The target was a GIY-YIG domain-containing protein from Methanobacteriales.

Target sequence: MRGTYCLIIRVGETSYLNVGSLGKVKIERGCYVYVGSAFNSLEARIMRHLSENKRIHWHVDYLLAHENTMIEDVIFTTDERRLECLISKRLENRKSIEGFGCSDCRCKSHLHYYENFEAAKNEILNVMEELGTKIMSLEDLKF

Starting minibinder sequence: DEAVKEVVKKQLQKAFKNAPSPSTLGIAKHLIYGYTLYEFGFDEEKARRVFDEILSEVKKEVQ

The two are predicted to dock like this:
């Protein structure tokens, strides 16, 4: 199954990371929402992020490899529309990390800062409702 | 299978280090259990046994 997903990533302690072409990036304590998509297997893509893959491929891989980060939740949809940028644009705020995960799109960022989990999750849910898409969660990955 | 156990342990260690509350830690544990189940081909008995063993190990380390 293919679609668009949001990772809620907890940062336990403010850290500075080298994120490939972005250089040195400050990652603040709190939550970040990363917006991505998968063409072949949404499940396999999500599980790859959990595997803490040693092969760095995307900007988010640098973030997820750090010991001060963890994936706190996953929210996704199998909508046929290209929702990645639509969702990410609606999630943009003052503390979004410019250029993160968006090398070939018009979005300013695919990584957005929130003070806590509840704020991040509620905003994802609101955006998905506004887009009229089916909201799916971890329980829906019953292979 | 040893690679899967290594990932599960590392993810649980990161969850205990970084979760700001027991509620947040519980959500993270549920997600990591889902990963364990996925990687063991939905063998619930094996996945639960392996997950619980590793969880116990990590709890001892953080005490």
């Amino acid at each position: 199954m293919r679609g668009t997903y949001c990772l809620i990533i907890r940062v336990g302690e403010t850290s500075y990371l080298n994120v490939g072409s972005l250089g040195k990036v400050k990652i603040e304590r709190g939550c970040y929402v990363y917006v991505g998509s998968a063409f072949n297997s949404l499940e396999a893509r999500i599980m790859r992020h959990l595997s803490e893959n040693k092969r760095i491929h995307w900007h988010v891989d640098y973030l997820l490899a750090h010991e001060n980060t963890m994936i706190e939740d996953v929210i996704f949809t199998t909508d046929e529309r290209r929702l990645e940028c639509l969702i990410s644009k609606r999630l943009e705020n003052r503390k979004s990390i410019e250029g993160f995960g968006c090398s070939d799109c018009r979005c300013k960022s695919h990584l957005h800062y929130y003070e806590n989990f509840e704020a991040a999750k509620n905003e994802i849910l609101n955006v998905m409702e506004e887009l009229g898409t089916k909201i799916m969660s971890l329980e829906d990955l019953k292979f | 299978d040893e690679a899967v156990k290594e990932v599960v342990k590392k993810q649980l260690q990161k969850a205990f280090k970084n979760a700001p509350s027991p509620s947040t830690l519980g959500i993270a544990k549920h997600l990591i259990y889902g990963y364990t189940l996925y990687e063991f081909g939905f063998d619930e008995e094996k996945a639960r046994r392996v997950f619980d063993e590793i969880l116990s190990e990590v709890k001892k380390e953080v005490q």

All structures and binding outcomes described here were computed, and none was measured.

The first design changed binder Lys10 to Met and Lys14 to Glu, and was computed to be unfavorable relative to the start. Both lysines sat on helix 1 and met target Glu52, Lys10 by packing and Lys14 through a salt bridge. Lys14 also hydrogen-bonded to the target backbone at Leu64, His66 and Thr69 and lay against Glu67. The variant could not be placed reliably. A negative charge between target glutamates was a plausible cause, though the edits were not separated.

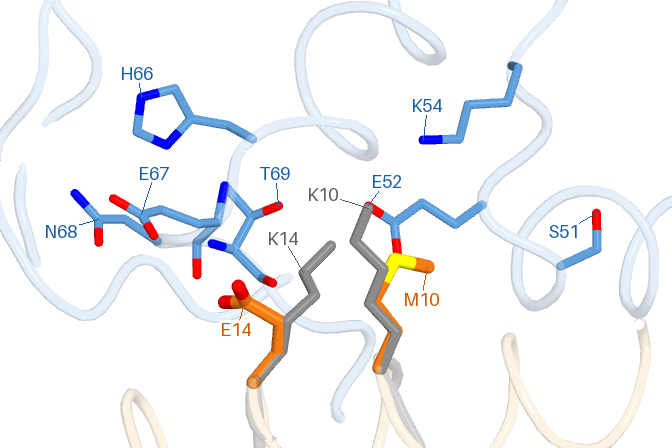
Lys10 to Met and Lys14 to Glu are overlaid on the earlier pose, with old side chains gray, new ones orange and target residues, including Glu52, His66 and Glu67, blue. Dashes in these pictures mark polar contacts in a single prediction; the text goes by what most predictions agree on, which may be fewer bonds.

Changing Phe42 to Ile, in a binder loop, was predicted to be damaging. The original ring had rested against target Phe143, while the isoleucine's position was uncertain. A branched aliphatic side chain may have fitted that aromatic neighbor less well.

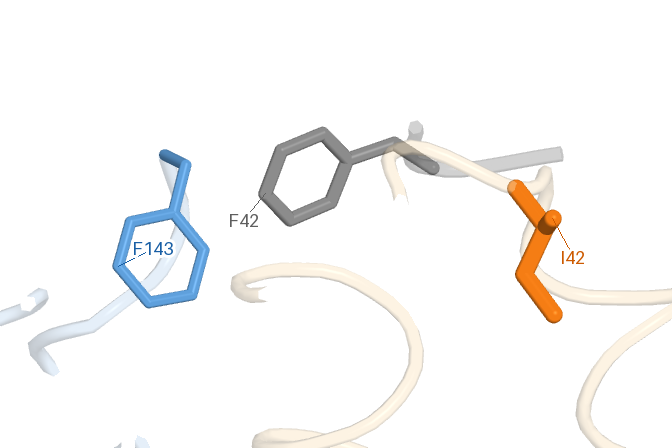
Phe42 to Ile is overlaid on the earlier pose beside target Phe143.

With Asp1 to Met and Leu31 to Ala, the design was expected to be a weaker binder than the start. Binder Asp1 had no consistent partner, whereas Leu31, on helix 2, nestled against target Leu50, Ile71 and Leu138. No dependable binding geometry emerged. Lost hydrophobic packing seemed the likelier explanation, but this pair could not establish it.

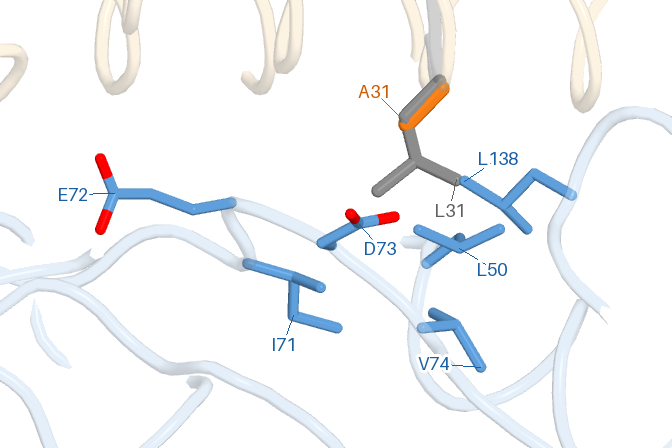
Leu31 to Ala is shown with target Leu50, Ile71, Val74 and Leu138.

The edit Lys14 to Gln was predicted to be tolerated, with about the same result as the start, and was not carried forward. Glutamine could not keep the salt bridge to target Glu52, although its amide might still have donated hydrogen bonds to the nearby backbone. The modelled placement was too uncertain to confirm this.

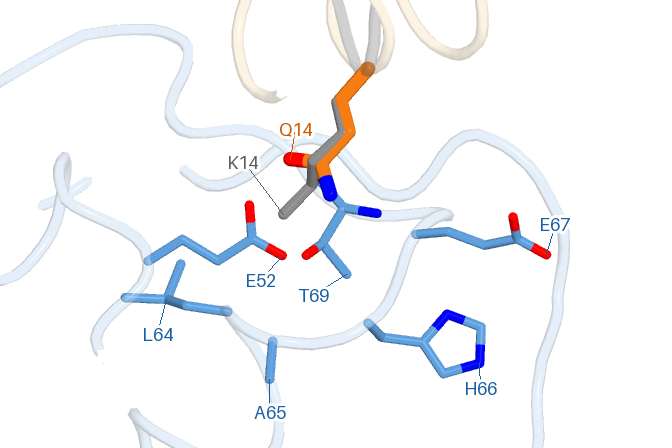
Lys14 to Gln is overlaid on the earlier pose near target Glu52, Leu64, His66 and Thr69.

A design carrying Phe42 to Val was computed to be unfavorable. The ring contact with target Phe143 was given up, and no trustworthy arrangement took its place. Like isoleucine, valine branches close to the backbone, which may have suited this binder loop poorly.

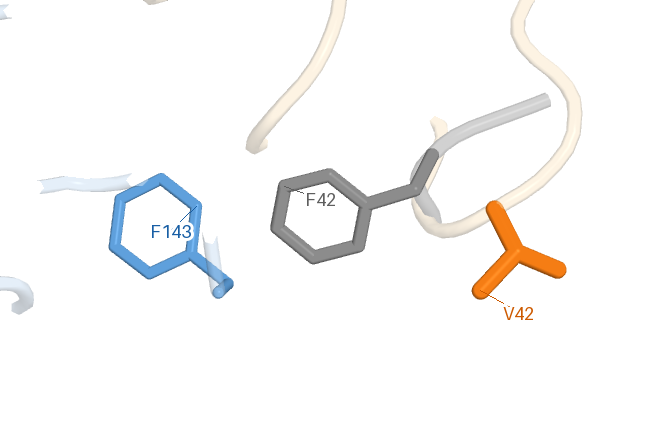
Phe42 to Val is overlaid on the earlier pose next to target Phe143.

On binder helix 2, Gly34 to Val was predicted to be damaging. The glycine had only grazed target Met47, and the valine's contacts could not be assigned. Its short, forked side chain may have crowded the helix surface without reaching a useful partner.

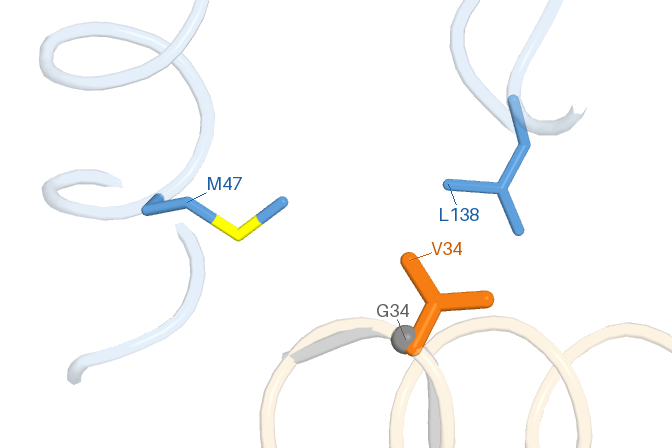
Gly34 to Val is overlaid on the earlier pose with target Met47 and Leu138.

A weaker binder was expected from Tyr35 to Arg. This helix 2 tyrosine had lain across target Met47, Leu50 and Ser51. The variant's orientation remained unclear, but a flexible, charged side chain was probably a poor substitute for a ring on this largely nonpolar surface.

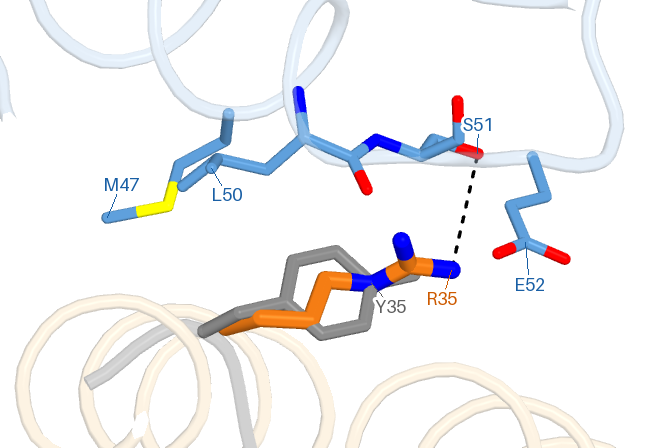
Tyr35 to Arg is shown with target Met47, Leu50, Ser51 and Glu52.

Combining Lys14 to Leu with Thr24 to Arg was computed to be unfavorable, leaving the start as the running best. Leucine could supply neither the lysine's salt bridge nor its hydrogen bonds to the target backbone. Binder Thr24, on helix 2, had packed against and hydrogen-bonded to target Glu72, and arginine may have been too long there despite its complementary charge. With no reliable structure, either edit could have been responsible.

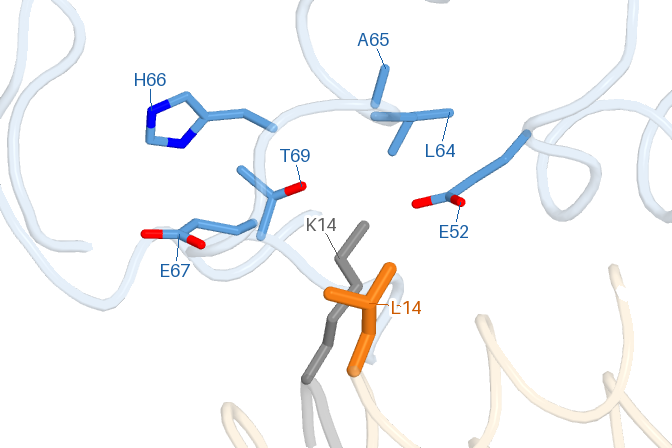
Lys14 to Leu is shown near target Glu52, Leu64, His66 and Glu67.

The design with Val7 to Thr and Phe42 to Gly was expected to be a much stronger binder and became the running best. On binder helix 1, Val7 had simply leaned on target Ser51. Threonine kept that contact, packed against Glu52, and hydrogen-bonded to the Glu52 backbone and to Asn53. The backbone of binder Ala3 also gained a hydrogen bond to target Asn53, while Gly42 hardly reached target Phe143. A hydroxyl plausibly suited this polar target loop, but glycine's flexibility could also have helped, so the credit belonged to the pair.

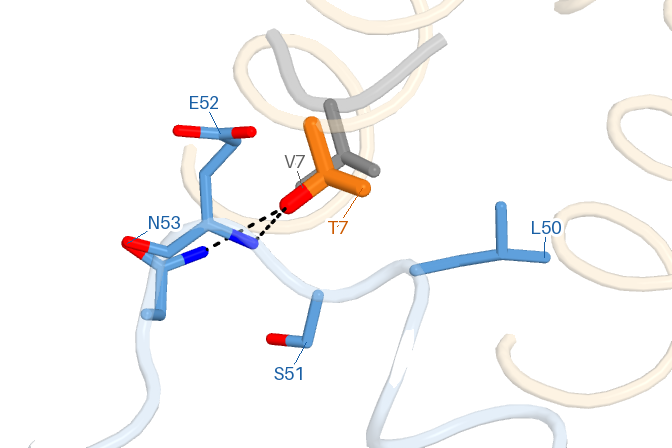
Val7 to Thr is shown with target Leu50, Ser51, Glu52 and Asn53.

Applied to that running best, Leu37 to His and Tyr38 to Asp were predicted to be severely damaging. Both original helix 2 residues had touched target Phe143, and the tyrosine also covered Glu43, Ala44 and Met47. The new complex was poorly defined. Lost nonpolar packing, or repulsion between the aspartate and target Glu43, could have contributed.

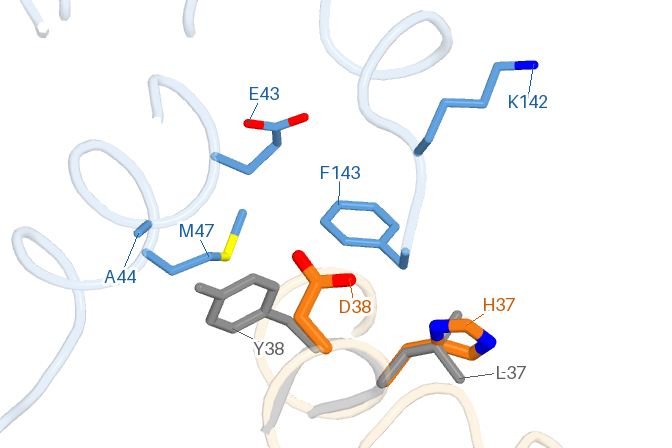
Leu37 to His and Tyr38 to Asp are overlaid on the earlier pose near target Glu43, Ala44, Met47 and Phe143.

The single edit Tyr35 to His was computed to be highly unfavorable. Histidine still met target Met47 and Leu50 but no longer reached Ser51. Binder Thr7 lost its hydrogen bond to the target Glu52 backbone, and binder Gln11 lost both its packing against Leu50 and its hydrogen bond to Glu52. New packing of binder Lys17 against target Glu67, and a hydrogen bond from binder His30 to target Glu139, did not compensate. The larger ring may therefore have helped to seat helix 1 as well.

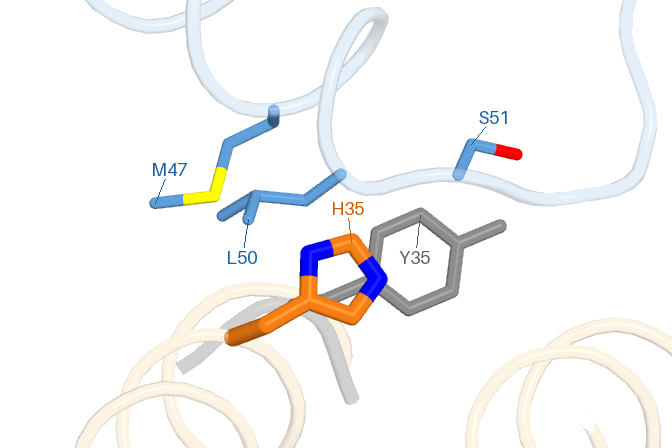
Tyr35 to His is shown against target Met47, Leu50 and Ser51.

Shortening Leu31 to Val was expected to give a much weaker binder. In the running best, this leucine occupied a hydrophobic patch formed by target Leu50, Ile71, Val74 and Leu138. Valine's contacts were unresolved, but the result suggested that nonpolar character was not enough without leucine's reach or its better fit to a helix.

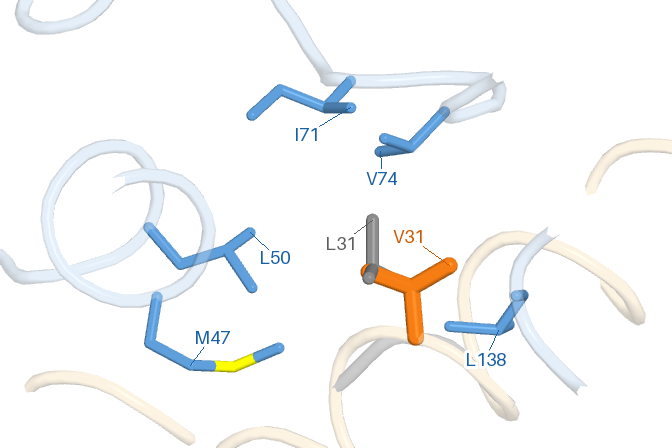
Leu31 to Val is overlaid on the earlier pose among target Leu50, Ile71, Val74 and Leu138.

Changing Gly34 to Leu was predicted to be highly advantageous, and the edit joined the running best. Where glycine had only brushed target Met47 and Phe143, leucine packed against Leu138 and Leu141. Elsewhere, binder Thr24 gained contact with target Phe117, and binder Lys14 lost its hydrogen bond to the target Thr69 backbone. Leucine is longer than valine and branches farther from the backbone, which probably let it reach this nonpolar surface without crowding the helix. Valine had been tried in the starting design, however, so the comparison was imperfect.

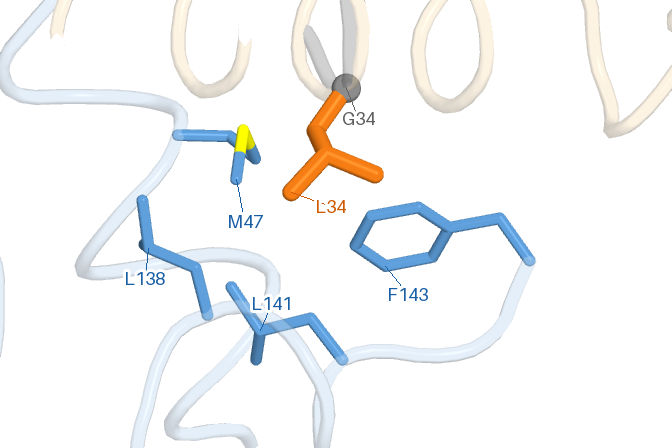
Gly34 to Leu is shown with target Met47, Leu138, Leu141 and Phe143.

Together, Lys17 to Gln and Gly42 to Gln were computed to be strongly unfavorable. Binder Lys17, on helix 1, had formed a salt bridge with target Glu67 and a hydrogen bond with Asn68, while Gly42 made only glancing contact with target Phe143. The variant had no clear binding mode. Removing the charge and restricting the loop were both possible causes.

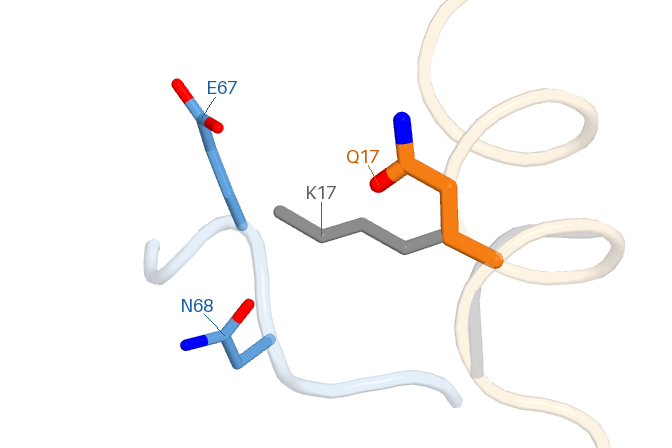
Lys17 to Gln is overlaid on the earlier pose beside target Glu67 and Asn68.

Made alone in the running best, Leu31 to Ala was predicted to be severely damaging. Although the new contacts were uncertain, a methyl group could hardly have spanned target Leu50, Ile71, Val74 and Leu138 as leucine had. This agreed with the valine result and supported the inference that the patch needed filling.

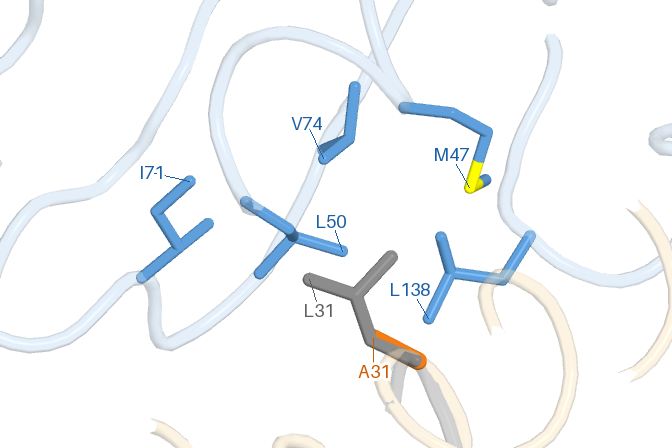
Leu31 to Ala is overlaid on the earlier pose among target Leu50, Ile71, Val74 and Leu138.

In the binder loop between helices 1 and 2, Pro20 to Ser was computed to be favorable and was carried forward. Proline had rested against target Arg10, whereas serine hydrogen-bonded to target Glu72 through both its backbone and its side chain. The backbone of binder Asn18 gained a hydrogen bond to target Arg10, and binder Ala15 lost contact with target Met70. Serine offers a hydroxyl and a backbone NH, both absent from proline, and these donors probably suited the Glu72 carboxylate.

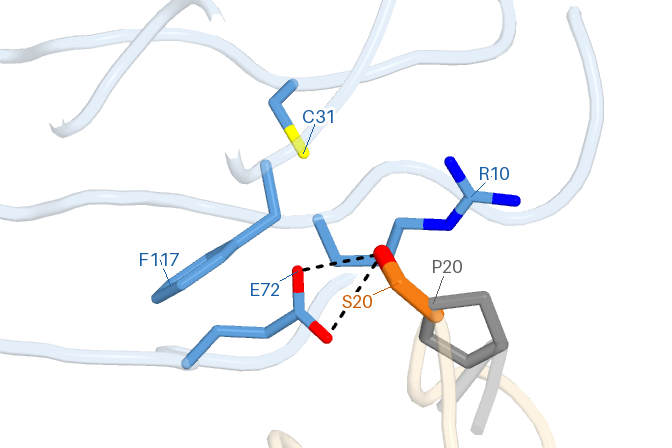
Pro20 to Ser is shown with target Arg10, Cys31, Glu72 and Phe117.

A design with Lys14 to His was expected to be a far weaker binder than the new running best. The lysine had linked target Glu52 to the backbone at Leu64 and His66, and histidine could not be located with confidence. Its short, rigid and mostly neutral side chain may have been unable to span that site. The earlier tolerance of glutamine, in a different background, hinted that flexibility and hydrogen bonding mattered apart from charge.

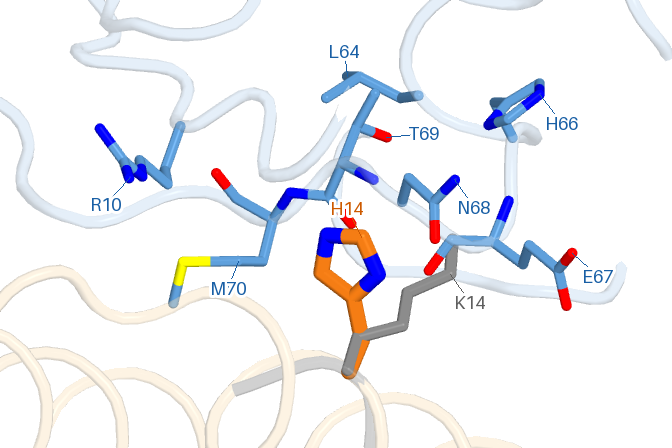
Lys14 to His is overlaid on the earlier pose near target Leu64, His66, Glu67 and Thr69.

Near the beginning of binder helix 1, Ala3 to Gln was predicted to be tolerated but roughly neutral, so the running best kept alanine. The backbone hydrogen bond to target Asn53 survived, as might be expected of a bond that used no binder side chain. Glutamine added packing against Asn53 without an evident benefit.

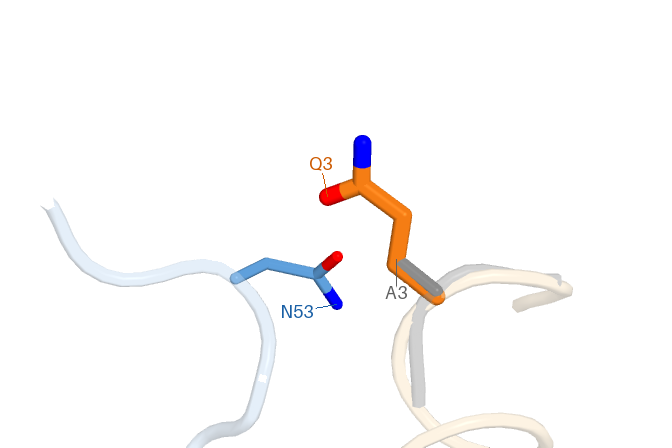
Ala3 to Gln is shown beside target Asn53.

The edit Lys17 to His was computed to be highly unfavorable. Lysine had paired with target Glu67 and hydrogen-bonded to Asn68, and no dependable replacement contacts were modelled. Histidine probably lacked the length and steady positive charge to do the same. This also made the lysine's loss a plausible contributor in the earlier design with two glutamine edits.

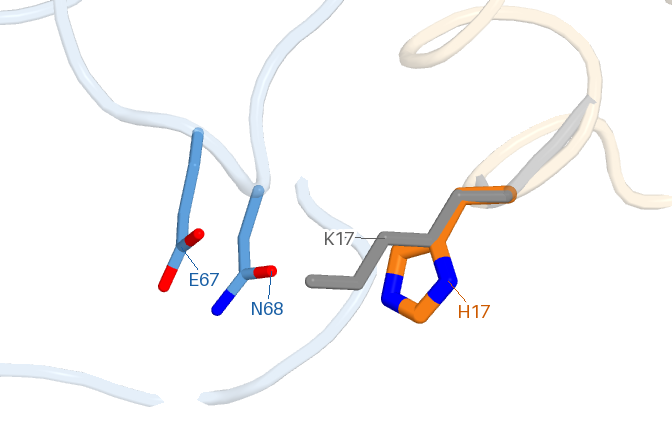
Lys17 to His is overlaid on the earlier pose next to target Glu67 and Asn68.

The best design overall carried Val7 to Thr, Pro20 to Ser, Gly34 to Leu and Phe42 to Gly. It was expected to be a much stronger binder than the start, and its interface was predicted with confidence.

Final sequence: DEAVKETVKKQLQKAFKNASSPSTLGIAKHLIYLYTLYEFGGDEEKARRVFDEILSEVKKEVQ

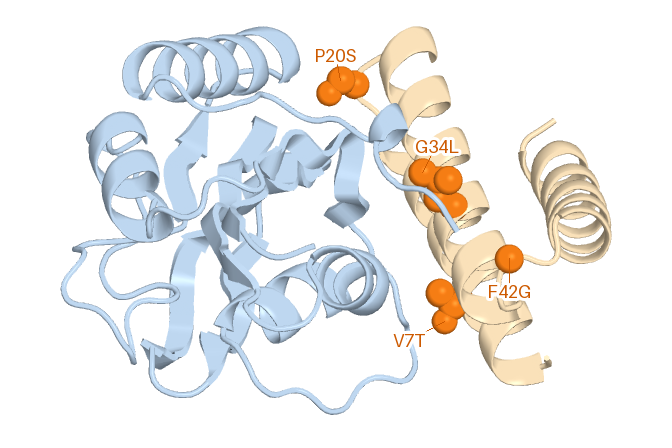
The whole final complex is shown with the target pale blue, the binder pale orange and the side chains that differ from the start as orange spheres.

The predictions favored a binder whose helix 2 covered the target's nonpolar surface with side chains long enough to reach it. Binder Leu31 filled the patch at target Leu50, Ile71, Val74 and Leu138, and binder Leu34 extended to target Leu138, Leu141 and Phe143. Tyrosine was preferred at binder position 35, over target Met47, Leu50 and Ser51. Binder Leu37 and Tyr38, tested only together, continued the packing at target Phe143.

Around that core, the predictions favored polar partners for the target's loops and acidic residues: lysines at binder positions 14 and 17 for target Glu52 and Glu67, and serine at binder position 20 for target Glu72. Threonine at binder position 7, beside target Ser51 and Glu52, was favored jointly with glycine at 42. On the binder, the predictions argued against shortening Leu31, placing valine at 34, placing valine or isoleucine at 42, substituting histidine at 14, 17 or 35, and introducing charge where Tyr35 and, less certainly, Tyr38 lay against the target.